# Substitutions in a minibinder against a single-stranded DNA-binding protein

The target is a single-stranded DNA-binding protein from Erysipelotrichia.

Target sequence: MISTITILGKALDPIKNFEQFRHVEIESREPFEEKSFYSKIPVMYWDRSKGNNPLLNIPTGCLMVIFGRLERHPQLGLYVLAEQIRHFPSNLEK

Starting binder sequence: SLLRARLMERVLDIVGLFYAGNISKDEMIRRLEEVGGEMTDRRAKRYFRRALRRLRKAKTKDEIEDEIIEVIIGVLMMQ

Predicted complex (target, then binder):
Amino acid sequence: MISTITILGKALDPIKNFEQFRHVEIESREPFEEKSFYSKIPVMYWDRSKGNNPLLNIPTGCLMVIFGRLERHPQLGLYVLAEQIRHFPSNLEK
Amino acid sequence: SLLRARLMERVLDIVGLFYAGNISKDEMIRRLEEVGGEMTDRRAKRYFRRALRRLRKAKTKDEIEDEIIEVIIGVLMMQ
Repeated sequence: MISTITILGKALDPIKNFEQFRHVEIESREPFEEKSFYSKIPVMYWDRSKGNNPLLNIPTGCLMVIFGRLERHPQLGLYVLAEQIRHFPSNLEK
Repeated sequence: SLLRARLMERVLDIVGLFYAGNISKDEMIRRLEEVGGEMTDRRAKRYFRRALRRLRKAKTKDEIEDEIIEVIIGVLMMQ
């Protein structure tokens, strides 16, 4: 069965030794609770053309919407293979 | 569904214009209300419209970001 995944999260730095991957930080909150849960999800962008990787050019801290699927990396475990990415450039200027 | 995908693209374009500084929060909300009018899923439409009401009242950048996320979730709820 093929997965379909949508992620809304913040761009974190590239992963050391796996430079085609970034972590994306996802927040989950209970309705009516003040407590937040944060997870770091490894993400890679599938690129049919060499040298163009929009995931790696997004500034750290940008809000992103990622459309993709779950895949498995032999060392990183489960990750999201992004098929489409949107980001929003200015929300972290506090 | 083709409708959900089309509406999602429009929502993300409108939000992108807002973050780029090209339109105001009020103009973003006005355009998002037009998207809500095209939604066919009653539950998703109600959630989306509630998110827009909260977005209108949001004042800080963090509050605005939170409600934009809720708007996007409303589109994802469409079947």

All structures and binding effects are computed estimates that have not been tested experimentally.

## Step 1

Versus the starting binder, which is the initial reference, E9P/L12I/Y19F is predicted to bind far worse. No reliable pose emerges. In the reference, binder L12 rests against target V65, F67 and R86, binder Y19 lies on target F88, and binder E9 only grazes R86. Isoleucine's branching near the backbone may fit poorly at position 12, although the effects cannot be separated.

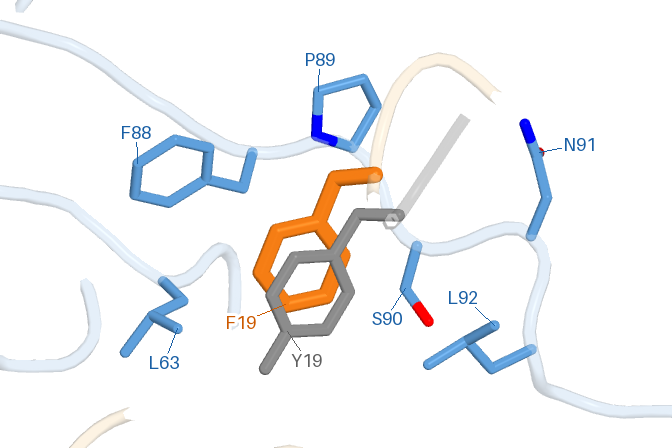
Y19F near target F88, P89 and L92, with the old side chain gray, the new one orange and target residues blue. Throughout, dashed lines are the polar contacts of just the one model drawn; the description keeps to bonds found in a majority of the models.

## Step 2

E9A/V15I/E65S/I72H, when placed in the reference, shifts predicted binding sharply for the worse. The model finds no dependable arrangement. The substitutions remove binder E65's salt bridge to target K10 and alter the side chains facing target F88 (V15) and L8 (I72). A polar histidine plausibly suits that leucine less well than isoleucine does.

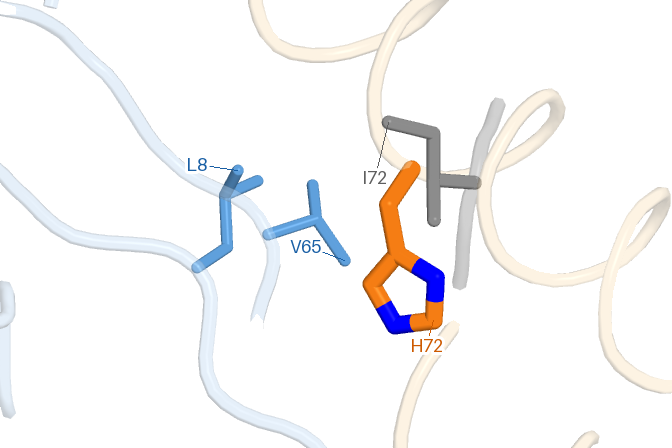
I72H beside target L8 and V65.

## Step 3

Swapped into the reference, D13Q/K61P/E65R severely impairs modeled binding. The pose is unresolved. Binder D13 and E65 originally pair with target R86 and K10, whereas K61 only skims target E93. Removing both acids, and putting arginine opposite a lysine, probably spoils the charge match. Proline could also distort binder helix 4.

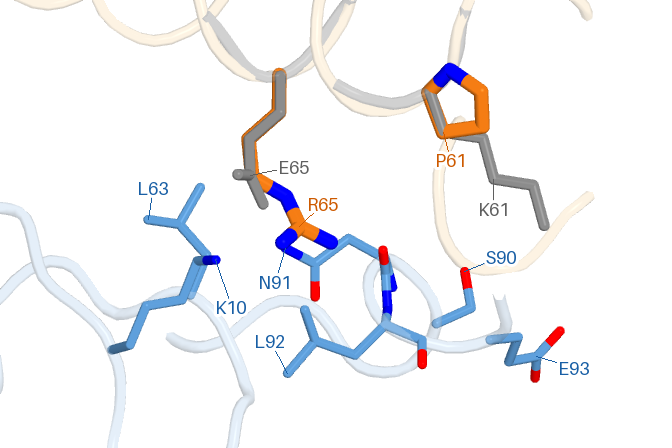
E65R and K61P near target K10, N91 and E93, with the variant laid onto the reference pose.

## Step 4

The expectation is that E9I/Y19F/K61W weakens binding. Binder F19 keeps target F88 and adds P89 and L92, while binder W61 reaches target L92 and K94. However, binder I9 has no lasting contact and binder M8 leaves target F67. New contacts near the target's C-terminus may not compensate for looser packing on its strands.

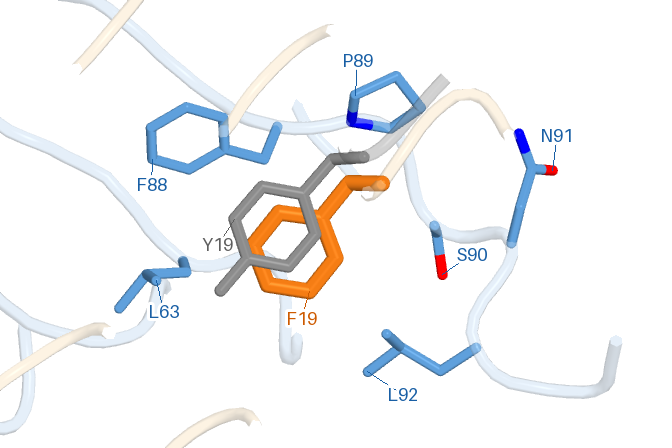
Y19F beside target F88, P89 and L92.

## Step 5

Versus the reference, R4K/E9G/G36A/I69V is predicted to bind about equally well. Binder positions 4 and 36 stay off the interface, and position 9 still only brushes target R86. The smaller V69 retains isoleucine's contacts with target L8 and L63, consistent with either hydrophobic residue serving here. The reference is unchanged.

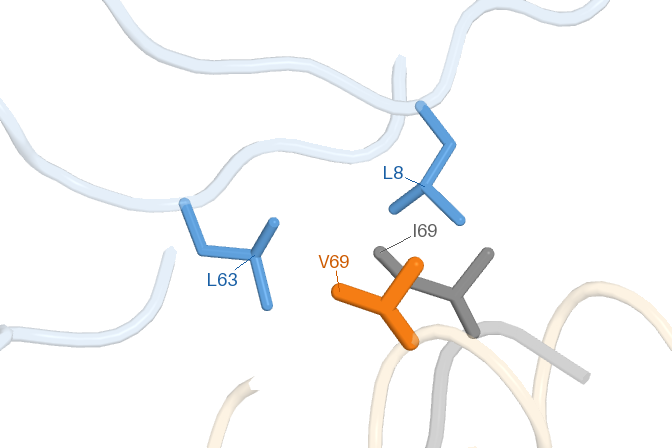
I69V beside target L8 and L63.

## Step 6

G16E/I69V/I73S, when placed in the reference, shifts predicted binding favorably. Binder G16 had minimal contact with target F88, whereas E16 lies against that ring and forms a salt bridge with target R86. Binder V69 keeps target L8 and L63, and S73 lightly meets L8, which I73 did not steadily reach. The added charge pair is a possible explanation, but it is not tested alone. This variant becomes the reference.

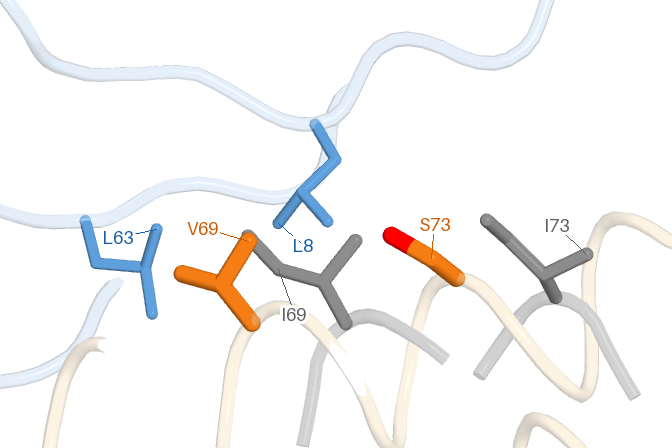
I69V and I73S near target L8 and L63.

## Step 7

Swapped into the reference, E9P/R31E/L32M does not appreciably alter modeled binding. Binder E9 forms a salt bridge with target R86 in this reference, and proline gives it up. Binder positions 31 and 32, in helix 2, remain away from the target. The bridge seems dispensable, perhaps because binder D13 and E16 also engage R86. The substitutions are not retained.

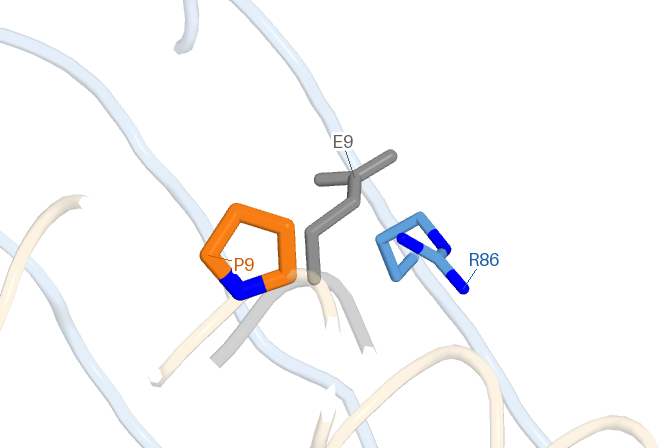
E9P near target R86.

## Step 8

E9Q/E65A/E70N is expected to leave binding roughly unchanged. Binder Q9 replaces its salt bridge with hydrogen bonds to target Q84 and R86, and A65 gives up target K10 but contacts N91. Binder N70 trades a salt bridge to target R29 for a hydrogen bond, while removing a like charge near target E27.

Elsewhere, binder Y47 and R50 gain target P31 and F32, respectively, and binder V69 loses target L8. These gains and losses may cancel. The reference stands.

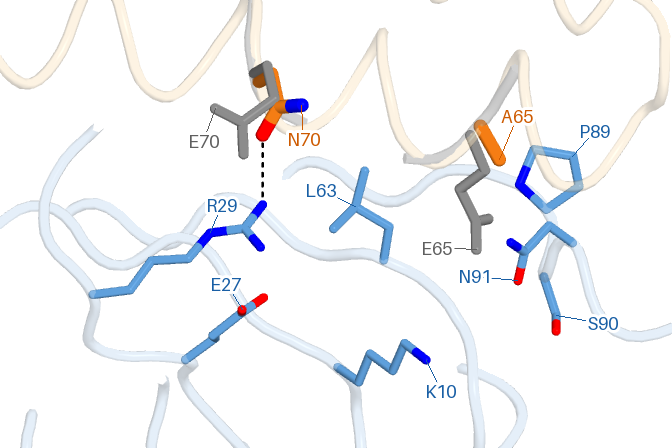
E65A and E70N near target K10, E27, R29 and N91.

## Step 9

Versus the reference, L12T/D62E/V69P/L76R is predicted to bind much more weakly. No credible complex is obtained. Binder L12 spans target V65, F67, R86 and F88, V69 covers target L8 and L63, and L76 meets target T6, while D62 has no regular partner. Polar replacements at 12 and 76 and a mid-helix proline at 69 could each disrupt this packing.

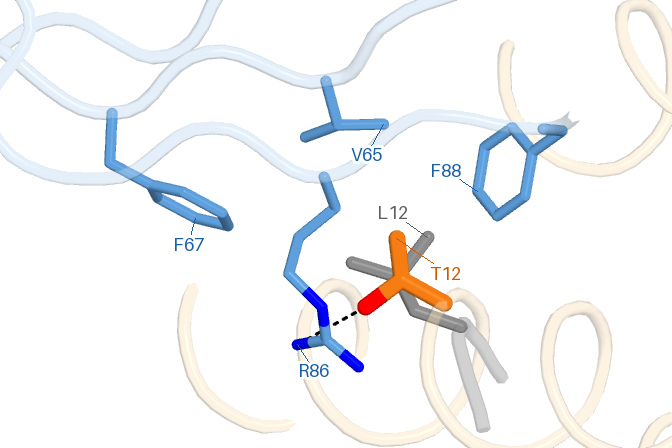
L12T beside target V65, F67, R86 and F88.

## Step 10

L12D/E70Q/S73K, when placed in the reference, has a strongly unfavorable predicted effect on binding. The binder's placement is uncertain. E70Q removes the charge that pairs with target R29, and S73K puts a long, charged side chain near target L8. Burying aspartate against target V65 and F67 is a likely cost, even with R86 nearby.

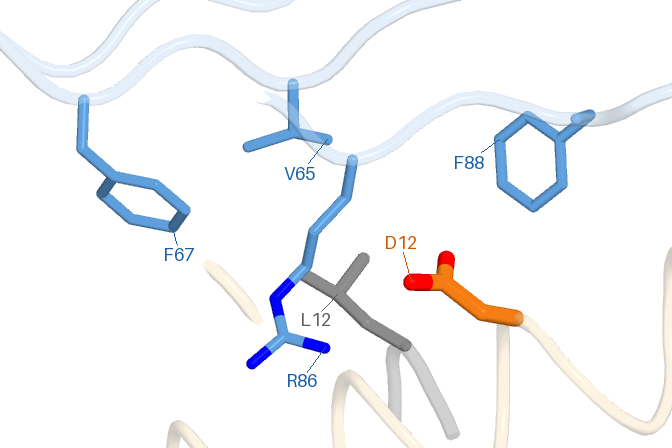
L12D beside target V65, F67, R86 and F88.

## Step 11

Swapped into the reference, E16G/Y47H/V69I leaves modeled binding about where it was. Binder G16 loses the bridge to target R86 and most contact with F88, and binder E9 also releases R86. H47 loses tyrosine's faint contact with target R29, I69 keeps target L8 and L63, and binder K61 gains a backbone hydrogen bond with target N91.

Reversing most of step 6 at no evident cost cautions against crediting that gain to E16 alone. The reference is kept.

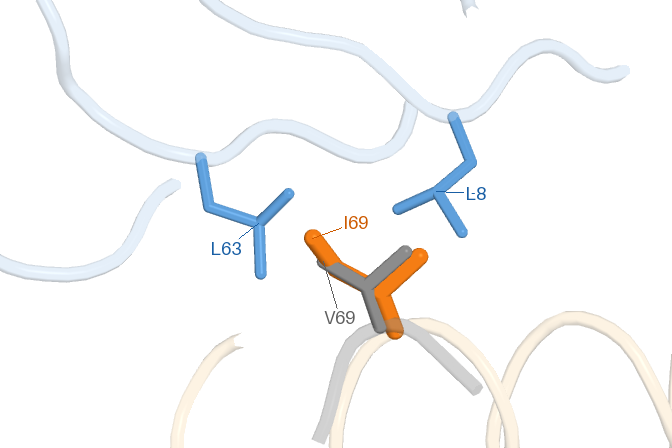
V69I beside target L8 and L63.

## Step 12

The expectation is that L12E/I72T/L76A greatly weakens binding. Modeling yields no trustworthy pose. All the replaced binder residues make nonpolar contacts, L12 around target V65 and F67, I72 with target L8 and V65, and L76 with target T6. Charged, polar or shorter replacements probably leave the target's strands poorly covered.

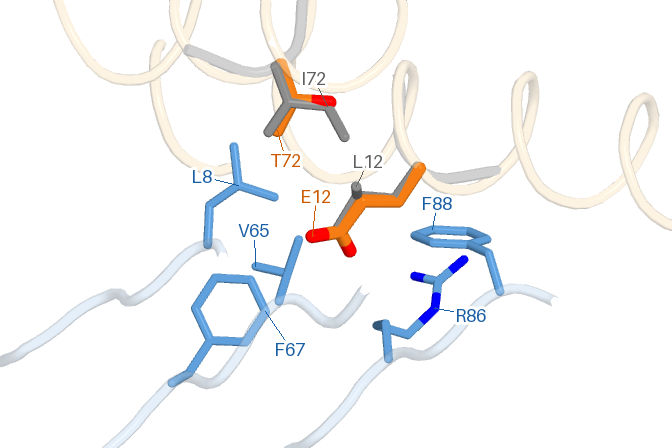
L12E and I72T near target L8, V65, F67 and R86, with the variant laid onto the reference pose.

## Step 13

Versus the reference, L12Y/V15L/D62N/V69L is predicted to bind far worse. No well-defined pose results. Binder V15, on target F88, and V69, on target L8 and L63, receive conservative replacements, and D62 lies outside the interface. Tyrosine at 12 is the more drastic change and may be too bulky between target V65, F67 and F88.

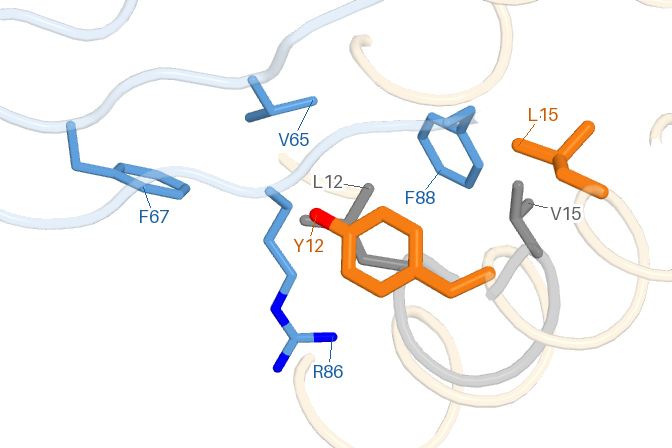
L12Y and V15L near target V65, F67, R86 and F88.

## Step 14

V15L/I29V/V69I/M77Q, when placed in the reference, improves predicted binding. Binder L15 maintains the contact with target F88, while I69 keeps target L63 but loses L8. Binder positions 29 and 77 have no persistent partner before or after. Leucine may fit F88 better or stabilize helix 1, but the contacts do not explain the gain. This variant becomes the reference.

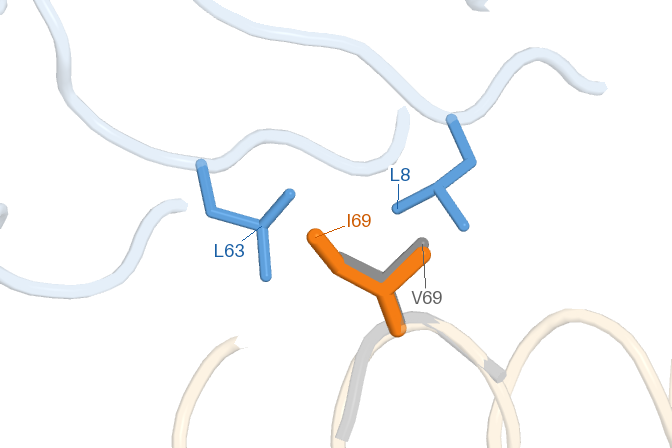
V69I near target L8 and L63.

## Step 15

Swapped into the reference, E9P/L32M/G74A boosts modeled binding. Binder P9 reduces a salt bridge with target R86 to a glancing contact, and M32 stays off the interface. Binder A74 just reaches target F32, which glycine did not.

E9P and L32M also appear in the neutral step 7, so alanine, which favors helices, may help by steadying helix 4. The background and accompanying substitution differ, however, so this remains an inference. This variant becomes the reference.

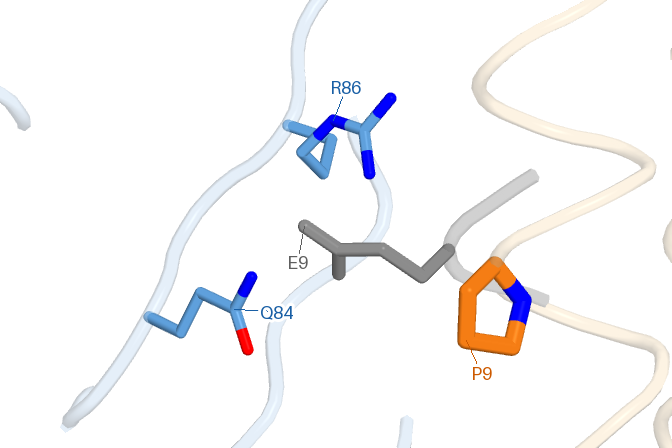
E9P near target Q84 and R86.

## Step 16

M8E/L12F/R43M is expected to weaken binding substantially. Binder E8 loses target F67 and M43 loses target F32. Binder F12 keeps leucine's packing partners but not its backbone hydrogen bond with target R86, and the pose shifts.

Binder F18 and K61 gain target L92, and L76 gains target V65. Meanwhile, binder K61, E70 and I72 release target N91, R29 and V65, respectively. A larger residue at 12 and a charge at 8 may together unseat helix 1.

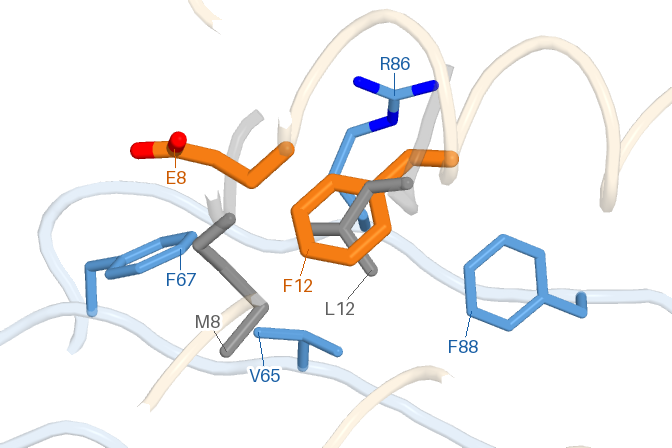
L12F and M8E near target V65, F67, R86 and F88.

## Step 17

Versus the reference, D13P/L15G/R43E is predicted to bind much worse. Binder P13 loses the salt bridge with target R86, G15 has little contact left with target F88, and E43 leaves target F32. Proline and glycine may also destabilize helix 1.

The binder moves, bringing F18, Y19 and K61 onto target L92, while binder M8, K61 and I72 lose target F67, N91 and V65, respectively. As in steps 4 and 16, new L92 contacts accompany a worse prediction.

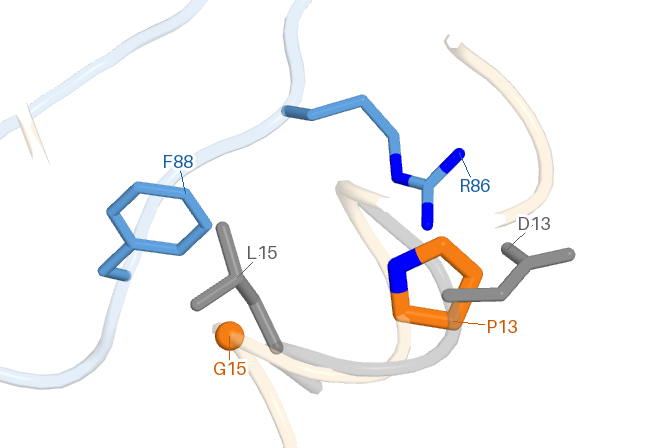
D13P and L15G near target R86 and F88.

## Final design

The best design is the step 15 variant, which has a confidently modeled interface and is predicted to bind far better than the start. It carries E9P/V15L/G16E/I29V/L32M/I73S/G74A/M77Q, with position 69 restored to isoleucine.

Final binder sequence: SLLRARLMPRVLDILELFYAGNISKDEMVRRMEEVGGEMTDRRAKRYFRRALRRLRKAKTKDEIEDEIIEVISAVLQMQ

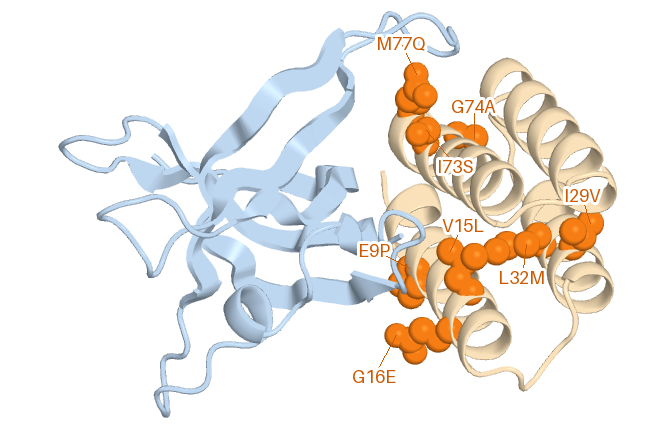
The final complex, with the target pale blue, the binder pale orange and side chains that differ from the start as orange spheres.

## What the predictions favor

The predictions favor nonpolar coverage of the target's strands. In binder helix 1, M8 meets target F67, L12 spans target V65, F67, R86 and F88, and L15 and Y19 cover F88. Leucine appears best at 12, since every variant replacing it fares far worse, though always alongside other substitutions. In helix 4, isoleucine or valine at 69 suits target L63, I72 covers target L8 and V65, and L76 meets target T6.

Around this core, acidic binder residues match target charges, with D13 and E16 at R86, E65 at K10 and E70 at R29. The bridges from 16, 65 and 70 appear replaceable, whereas D13 is changed only in much poorer variants. In the final model, binder R43, A44, Y47 and Q77 also gather around the target's loop residue F32.

The predictions disfavor charged, polar or aromatic residues at binder position 12, loss of nonpolar bulk at 8, 15, 72 or 76, and trading strand contacts for target L92. Proline is tolerated at 9, but appears at 13, 61 and 69 only in variants with far weaker predicted binding.